Q: What surface does this nanobody cover on its target, the lipocalin/cytosolic fatty-acid binding domain-containing protein from Calicophoron daubneyi?

The target sequence is: MSKFAGTWKFVSNENLEELLTAIGMNEDFIAKSRDDKPTMIIAVSDNDIHMRTEGWTGNLDENLTFDVCSEHKLPSGETYQVTITKESDTRMKAVFTGTATPGHTIYEIRGNELHVSTTAGGVTGKSIFVKS

The starting nanobody is: QVQLVESGGGVVQAGGSLRLSCAASGSIPNILSMAWYRQAPGNVRRLVAAIAYFMGFENYEDSVRGRFTISRDNAENTVSLQMNSLKPEDTAIYYCNVITKENPRNKGGASWGQGTQVTVSS

Modelled complex:
Amino acid sequence: MSKFAGTWKFVSNENLEELLTAIGMNEDFIAKSRDDKPTMIIAVSDNDIHMRTEGWTGNLDENLTFDVCSEHKLPSGETYQVTITKESDTRMKAVFTGTATPGHTIYEIRGNELHVSTTAGGVTGKSIFVKS
Amino acid sequence: QVQLVESGGGVVQAGGSLRLSCAASGSIPNILSMAWYRQAPGNVRRLVAAIAYFMGFENYEDSVRGRFTISRDNAENTVSLQMNSLKPEDTAIYYCNVITKENPRNKGGASWGQGTQVTVSS
């Protein structure tokens, strides 16, 4: 079973507001998100991963197949590509391209913690979760 | 600098619906986010809704969640706000805004337009 699977509760973040600004997130929503404590829910099957993030004044659902470039459509009609790669039993990397703010996210298990680091727009932000 | 023009406002009775549109005077390249704001008389301009980009979330002010929907028109490169179950407290001037890669430090987005008035009567 994947070490990533489960429900992950928010602990802390670092540099998140600077990252959100760099990728064009609206300043008023950034201000409203300061008190949010998001939850990540991760389900892993053989070659697929589903990640749901609840909070930050919204919800995000992603369904990806490992090592397969998936095309995603923004509400604006623009598209971007995401490829997620399992680098080890405790580390995976999602690379997103074809967008105005390309970058990547590193998901890493450190003990009972999930460390999520996103680099985009020249800024890196980090969130730490613990398994519930 | 591209001008944004809001439209679709009007006078409607409580419980009614309106659809606002936001058009650009030209193409708006490299959009990072899209948003609708409103300003009631005597109040500051406040965020109503913002649409998710590649990070994938929609954000709404609590008082409009479930009633308002922000979207983009695939054919016309416009952003819209569908407003259902309108209430008198939704009465305001509504403004759209975008943030682009070329102008990411613009406070509250690009230029503000004149807005479009929405008036909800009892």
């Amino acid at each position: 079973m994947s070490k990533f699977a489960g429900t992950w509760k928010f602990v802390s973040n670092e540099n998140l507001e600077e990252l959100l600004t760099a990728i064009g997130m609206n300043e008023d929503f950034i201000a409203k998100s300061r008190d949010d404590k998001p939850t990540m829910i991760i389900a892993v099957s053989d070659n697929d991963i589903h990640m749901r993030t609840e909070g930050w004044t919204g919800n995000l659902d992603e369904n990806l197949t490992f090592d397969v470039c998936s095309e995603h459509k923004l509400p604006s009609g623009e598209t971007y590509q995401v490829t997620i790669t399992k680098e080890s039993d405790t580390r995976m990397k999602a690379v997103f391209t074809g967008t105005a703010t390309p970058g990547h996210t590193i998901y890493e298990i450190r003990g009972n913690e999930l460390h999520v680091s996103t680099t985009a727009g020249g800024v890196t932000g980090k969130s730490i979760f613990v398994k519930s | 600098q591209v001008q944004l023009v809001e439209s679709g406002g009007g006078v409607v009775q409580a419980g009614g619906s309106l659809r606002l549109s936001c058009a650009a005077s030209g193409s708006i390249p490299n959009i990072l986010s899209m948003a609708w704001y409103r300003q009631a008389p005597g109040n500051v301009r406040r965020l109503v809704a913002a649409i998710a980009y590649f990070m994938g979330f929609e954000n709404y002010e609590d008082s409009v969640r479930g009633r308002f929907t922000i979207s983009r028109d695939n054919a016309e490169n416009t952003v819209s706000l569908q407003m259902n179950s309108l209430k008198p407290e939704d009465t305001a001037i509504y403004y759209c805004n975008v943030i682009t890669k070329e102008n990411p430090r613009n406070k509250g987005g690009a230029s503000w337009g004149q807005g479009t008035q929405v008036t909800v009567s009892s």

A: It covers a patch of helix and loop from Ile23 to Phe29, along with nearby residues such as Phe96 and Thr101. Numbering runs sequentially along each chain, without an antibody scheme. All structures and effects here are model predictions, untested by experiment. Each design is compared with the baseline, the best design so far.

Q: What does Lys101Arg in the binder's CDR3 do?

A: It scores level with the baseline and is not kept. Lysine only grazes target Ala100, whereas arginine hydrogen-bonds to its backbone, with no evident benefit.

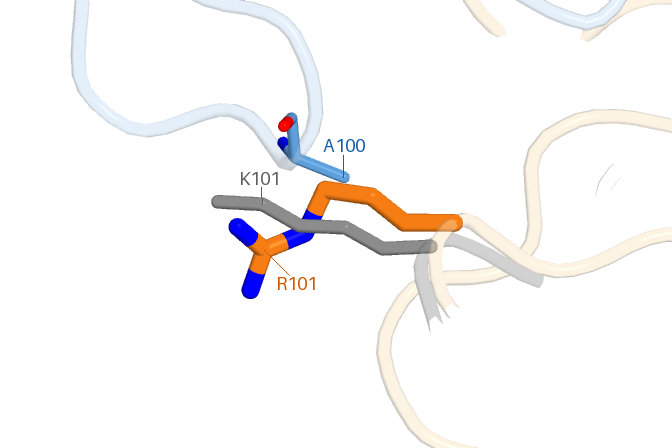
Lys101Arg beside target Ala100, with the old side chain gray, the new one orange and the target blue. Throughout, dashed lines are the polar contacts of just the one model drawn; a bond that most other predictions lack is treated as absent in the text.

Q: And Ile31Phe in CDR1?

A: The predicted effect is neutral, so isoleucine stays. It brushes target Ala100, while phenylalanine cannot be placed reliably enough to compare contacts.

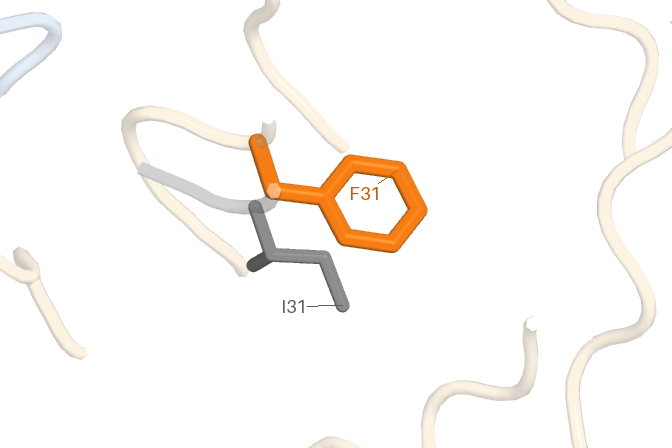
Ile31Phe, with no target residue near enough to draw.

Q: How does Ala52Gln in CDR2 fare?

A: It scores about the same and is set aside. Alanine has no stable contact, while glutamine rests against target Met25 and hydrogen-bonds to its backbone and to Asn26. Binder Arg105 also reaches target Thr21, but binder Phe54 leaves target Thr101, so the shifts may cancel.

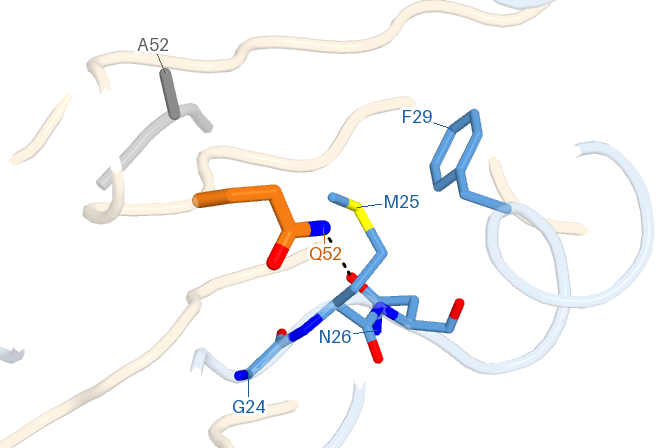
Ala52Gln near target Gly24, Met25, Asn26 and Phe29, with the old binder overlaid on the new pose.

Q: What about Phe57Pro, also in CDR2?

A: That is a predicted loss, and phenylalanine stays. Its ring lies against target Met25, while proline's placement is uncertain. Losing that hydrophobic contact or constraining the backbone could be responsible.

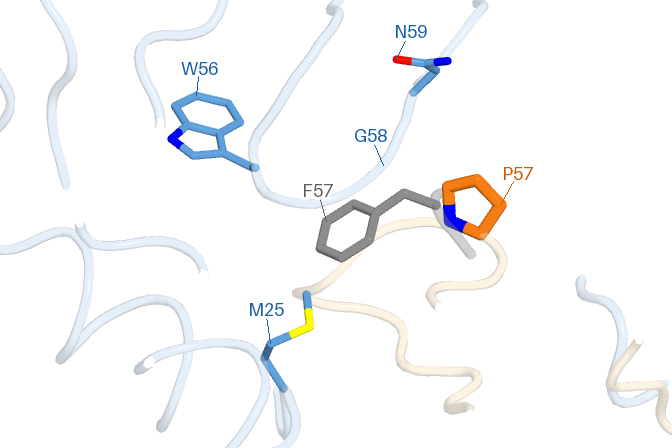
Phe57Pro overlaid on the earlier pose, near target Met25, Trp56, Gly58 and Asn59.

Q: What happens with Leu32Asp + Met55Lys?

A: The design scores below the baseline and is dropped. In CDR1, Leu32 sits against target Ile23 and Gly24; in CDR2, Met55 has no consistent partner. Neither replacement is placed with confidence. Aspartate plausibly suits that nonpolar patch poorly, but either change could be at fault.

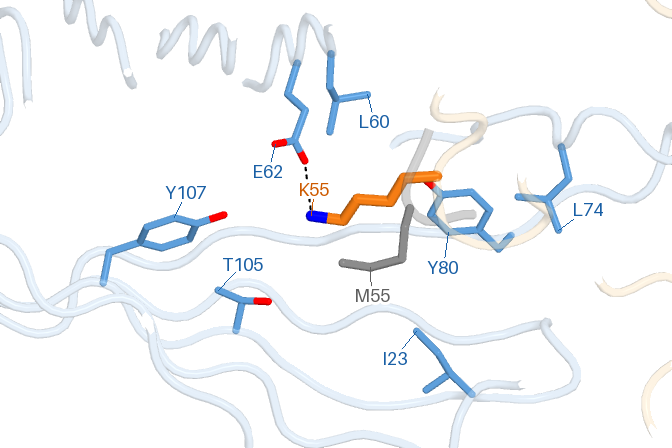
Met55Lys amid target residues including Ile23, Leu60, Glu62 and Tyr80.

Q: And Pro104Val in CDR3?

A: It is predicted to boost binding and becomes the baseline. Proline has no lasting contact, whereas valine lightly touches Thr21 in a target helix. Binder Ser71 meets target Ser76, and binder Leu47 loses target Asn26. With so light a direct contact, freeing the loop from proline's constraint may be what matters.

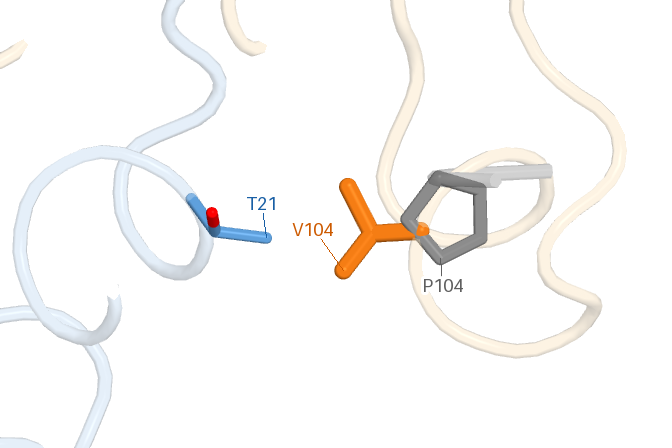
Pro104Val beside target Thr21, with the old binder overlaid on the new pose.

Q: What does Met55Lys do alone?

A: It brings a large predicted loss, so methionine stays. In this baseline, Met55 lies against Phe96 on a target strand, and lysine has no reliable placement. A charge in those hydrophobic surroundings would probably be costly.

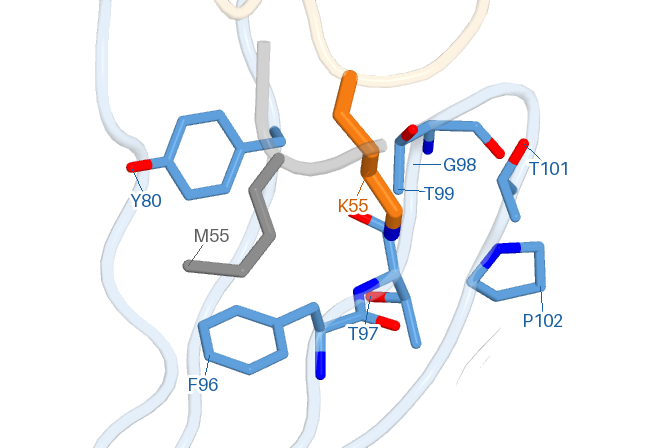
Met55Lys overlaid on the earlier pose, near target residues including Tyr80, Phe96 and Thr101.

Q: How about Gly109Glu in CDR3?

A: The predicted effect is negative, and glycine is retained. Neither residue touches the target consistently, so contacts do not explain the result.

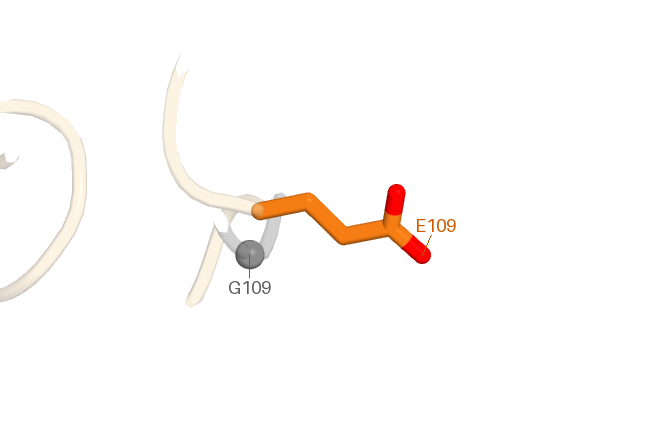
Gly109Glu, with no target residue within drawing range.

Q: And Ser33His in CDR1?

A: It scores far below the baseline and is discarded. Serine hydrogen-bonds to the backbone of Gly24 in the target loop, while histidine's position is unresolved. A small hydroxyl can approach a backbone closely, and the bulkier ring probably cannot.

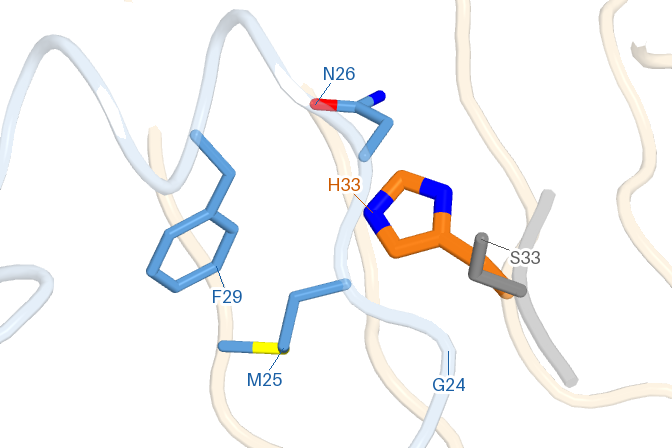
Ser33His near target Gly24, Met25, Asn26 and Phe29.

Q: What comes of Tyr53Ser in CDR2?

A: A predicted gain, which is carried forward. Tyrosine leans on target Ala100, and its backbone hydrogen-bonds to target Thr99. Serine instead hydrogen-bonds to target Glu78, whose carboxylate is a natural partner for a hydroxyl.

The smaller residue seems to let CDR2 resettle. Binder Phe54, Met55 and Phe57 gain packing against target Met25, Tyr80 and Leu60 respectively, while Phe54 gives up target Thr101, Thr118 and Ala120.

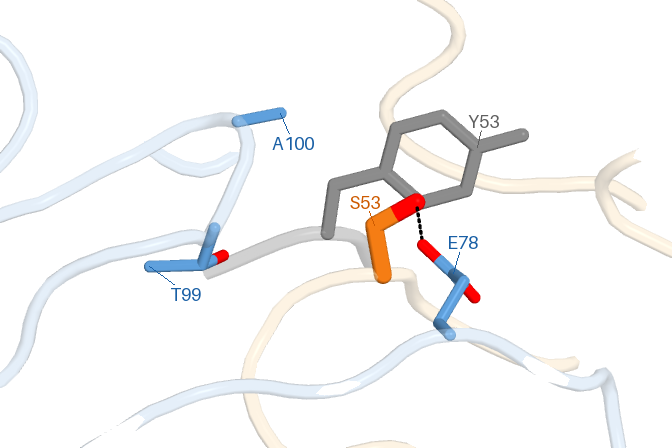
Tyr53Ser near target Glu78, Thr99 and Ala100.

Q: What about Asn30Pro in CDR1?

A: This design scores above the baseline and replaces it. Asparagine has no regular partner, and proline just reaches target Ala100. Target Lys32 loses a hydrogen bond with the backbone of binder Tyr60, but is also no longer close to the like-charged binder Arg65. A stiffer loop or reduced repulsion might explain the gain.

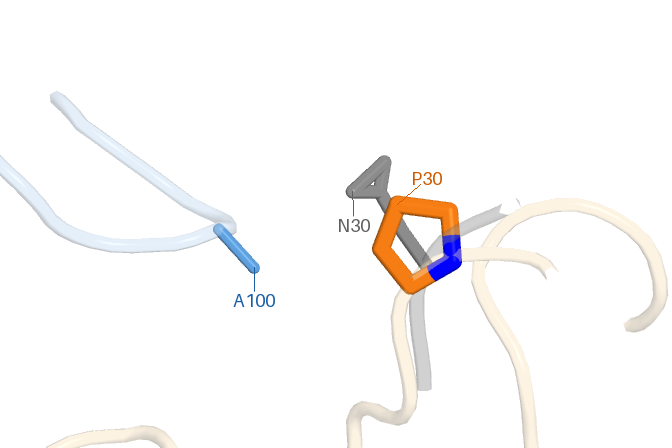
Asn30Pro beside target Ala100.

Q: And Lys107Pro in CDR3?

A: Predicted binding is essentially unchanged, so lysine stays. Neither residue engages the target steadily. The backbone of binder Tyr60 regains its bond to target Lys32, while binder Tyr37 loses its hydrogen bond and packing with target Asp28, possibly an even trade.

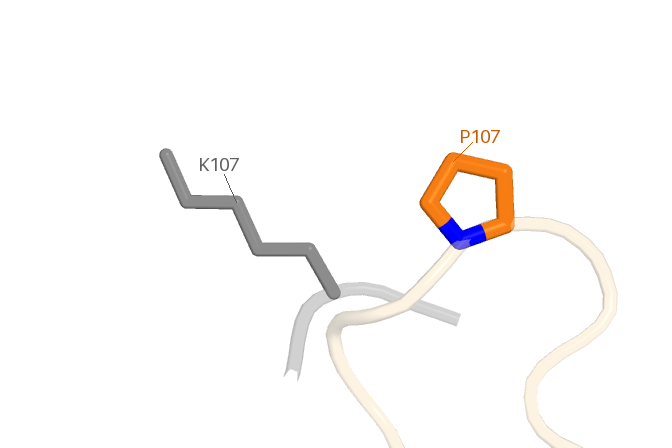
Lys107Pro, with the old binder overlaid on the new pose and no target residue near enough to draw.

Q: What does Lys101Arg do on the current baseline?

A: Here it is predicted to diminish binding and is not adopted. Lysine now hydrogen-bonds to the backbone of target Ala100 itself, so arginine merely repeats that bond. The contacts do not show why it fares worse.

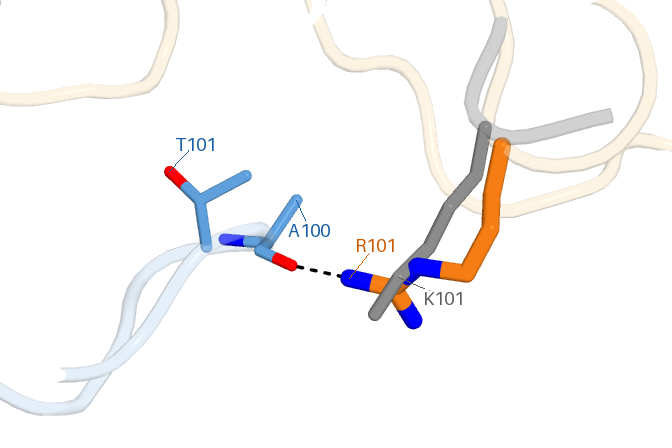
Lys101Arg near target Ala100 and Thr101.

Q: How does Ala52Val + Gly108Pro fare?

A: The predicted effect is positive, and both changes join the baseline. Binder Ala52 by now rests on target Met25, whereas valine lightly touches Ile23, Gly24 and Met25. Position 108 in CDR3 has no stable contact either way.

Binder Leu47 gains packing with target Asn26 and Phe29, and binder Ala50 with Phe29 too. Meanwhile, binder Tyr37 loses target Asp28, and binder Phe57 loses target Met25. Better packing or a stiffer CDR3 could contribute, but neither change can be credited alone.

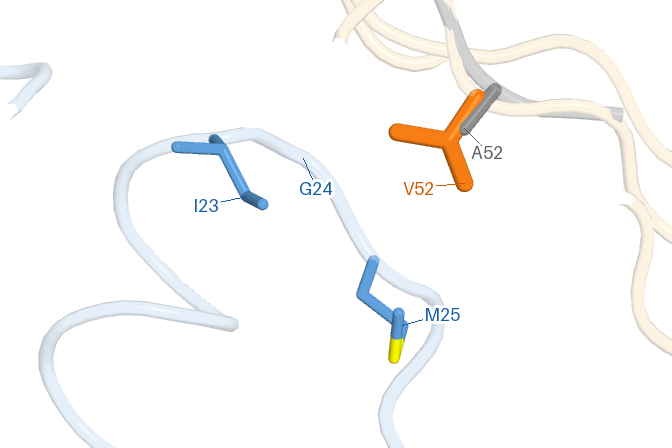
Ala52Val near target Ile23, Gly24 and Met25.

Q: And Met55Lys + Glu58Ile in CDR2?

A: The pair gives a predicted gain and is kept. Binder Met55 lies against target Leu60 and Tyr80; lysine keeps the Leu60 contact and forms a salt bridge with target Glu62. Binder position 58 skims target Thr57 before and after, and binder Asn97 gains a hydrogen bond to target Asn26.

Lysine's large predicted loss earlier comes on a baseline where Met55 faces target Phe96. The resettled loop may now offer its charge a partner, though its contribution cannot be separated from that of Glu58Ile.

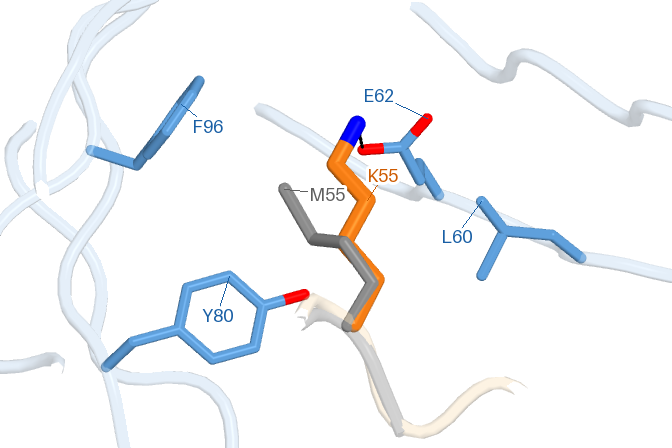
Met55Lys near target Leu60, Glu62, Tyr80 and Phe96.

Q: Which design is best overall?

A: The one carrying Asn30Pro + Ala52Val + Tyr53Ser + Met55Lys + Glu58Ile + Pro104Val + Gly108Pro. It scores far above the start, and its interface is predicted with confidence.

Its sequence is: QVQLVESGGGVVQAGGSLRLSCAASGSIPPILSMAWYRQAPGNVRRLVAAIVSFKGFINYEDSVRGRFTISRDNAENTVSLQMNSLKPEDTAIYYCNVITKENVRNKPGASWGQGTQVTVSS

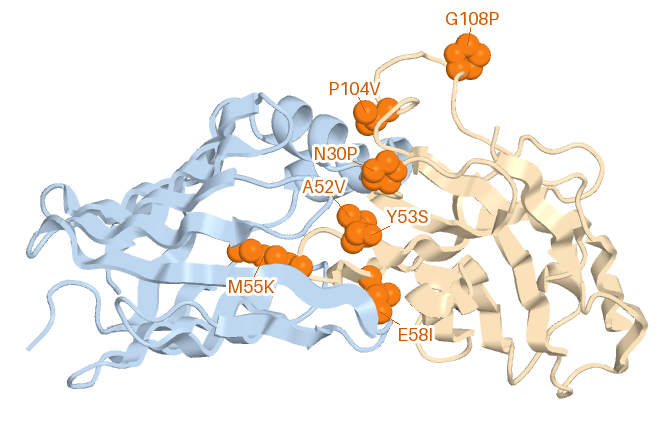
The whole final complex, with the target pale blue, the binder pale orange and side chains that differ from the start as orange spheres.

Q: What does this target want from a binder?

A: The predictions favor nonpolar packing interspersed with well-placed polar groups. Binder Leu32 and Phe54 cover target Ile23, with Phe54 also on target Phe96. Binder Leu47 and Ala50 cover target Phe29, and the aromatic Phe57 meets target Leu60. The target loop takes hydrogen bonds from a small binder Ser33 at Gly24, and from binder Tyr37 and Asn97 at Asn26.

On the strands, target Glu78 pairs with binder Ser53 and Arg72, and target Glu62 with binder Lys55. The predictions also favor proline at binder position 30, lysine at 101, and valine at 104, which ends up against target Ala22.

Within the binder, they argue against a bulky histidine at 33, proline at 57, glutamate at 109 and, less certainly, aspartate at 32. Lysine at 55 is favored only in a design that also carries Ile58 and places the charge beside target Glu62, so a change needs judging in the context of its neighbors.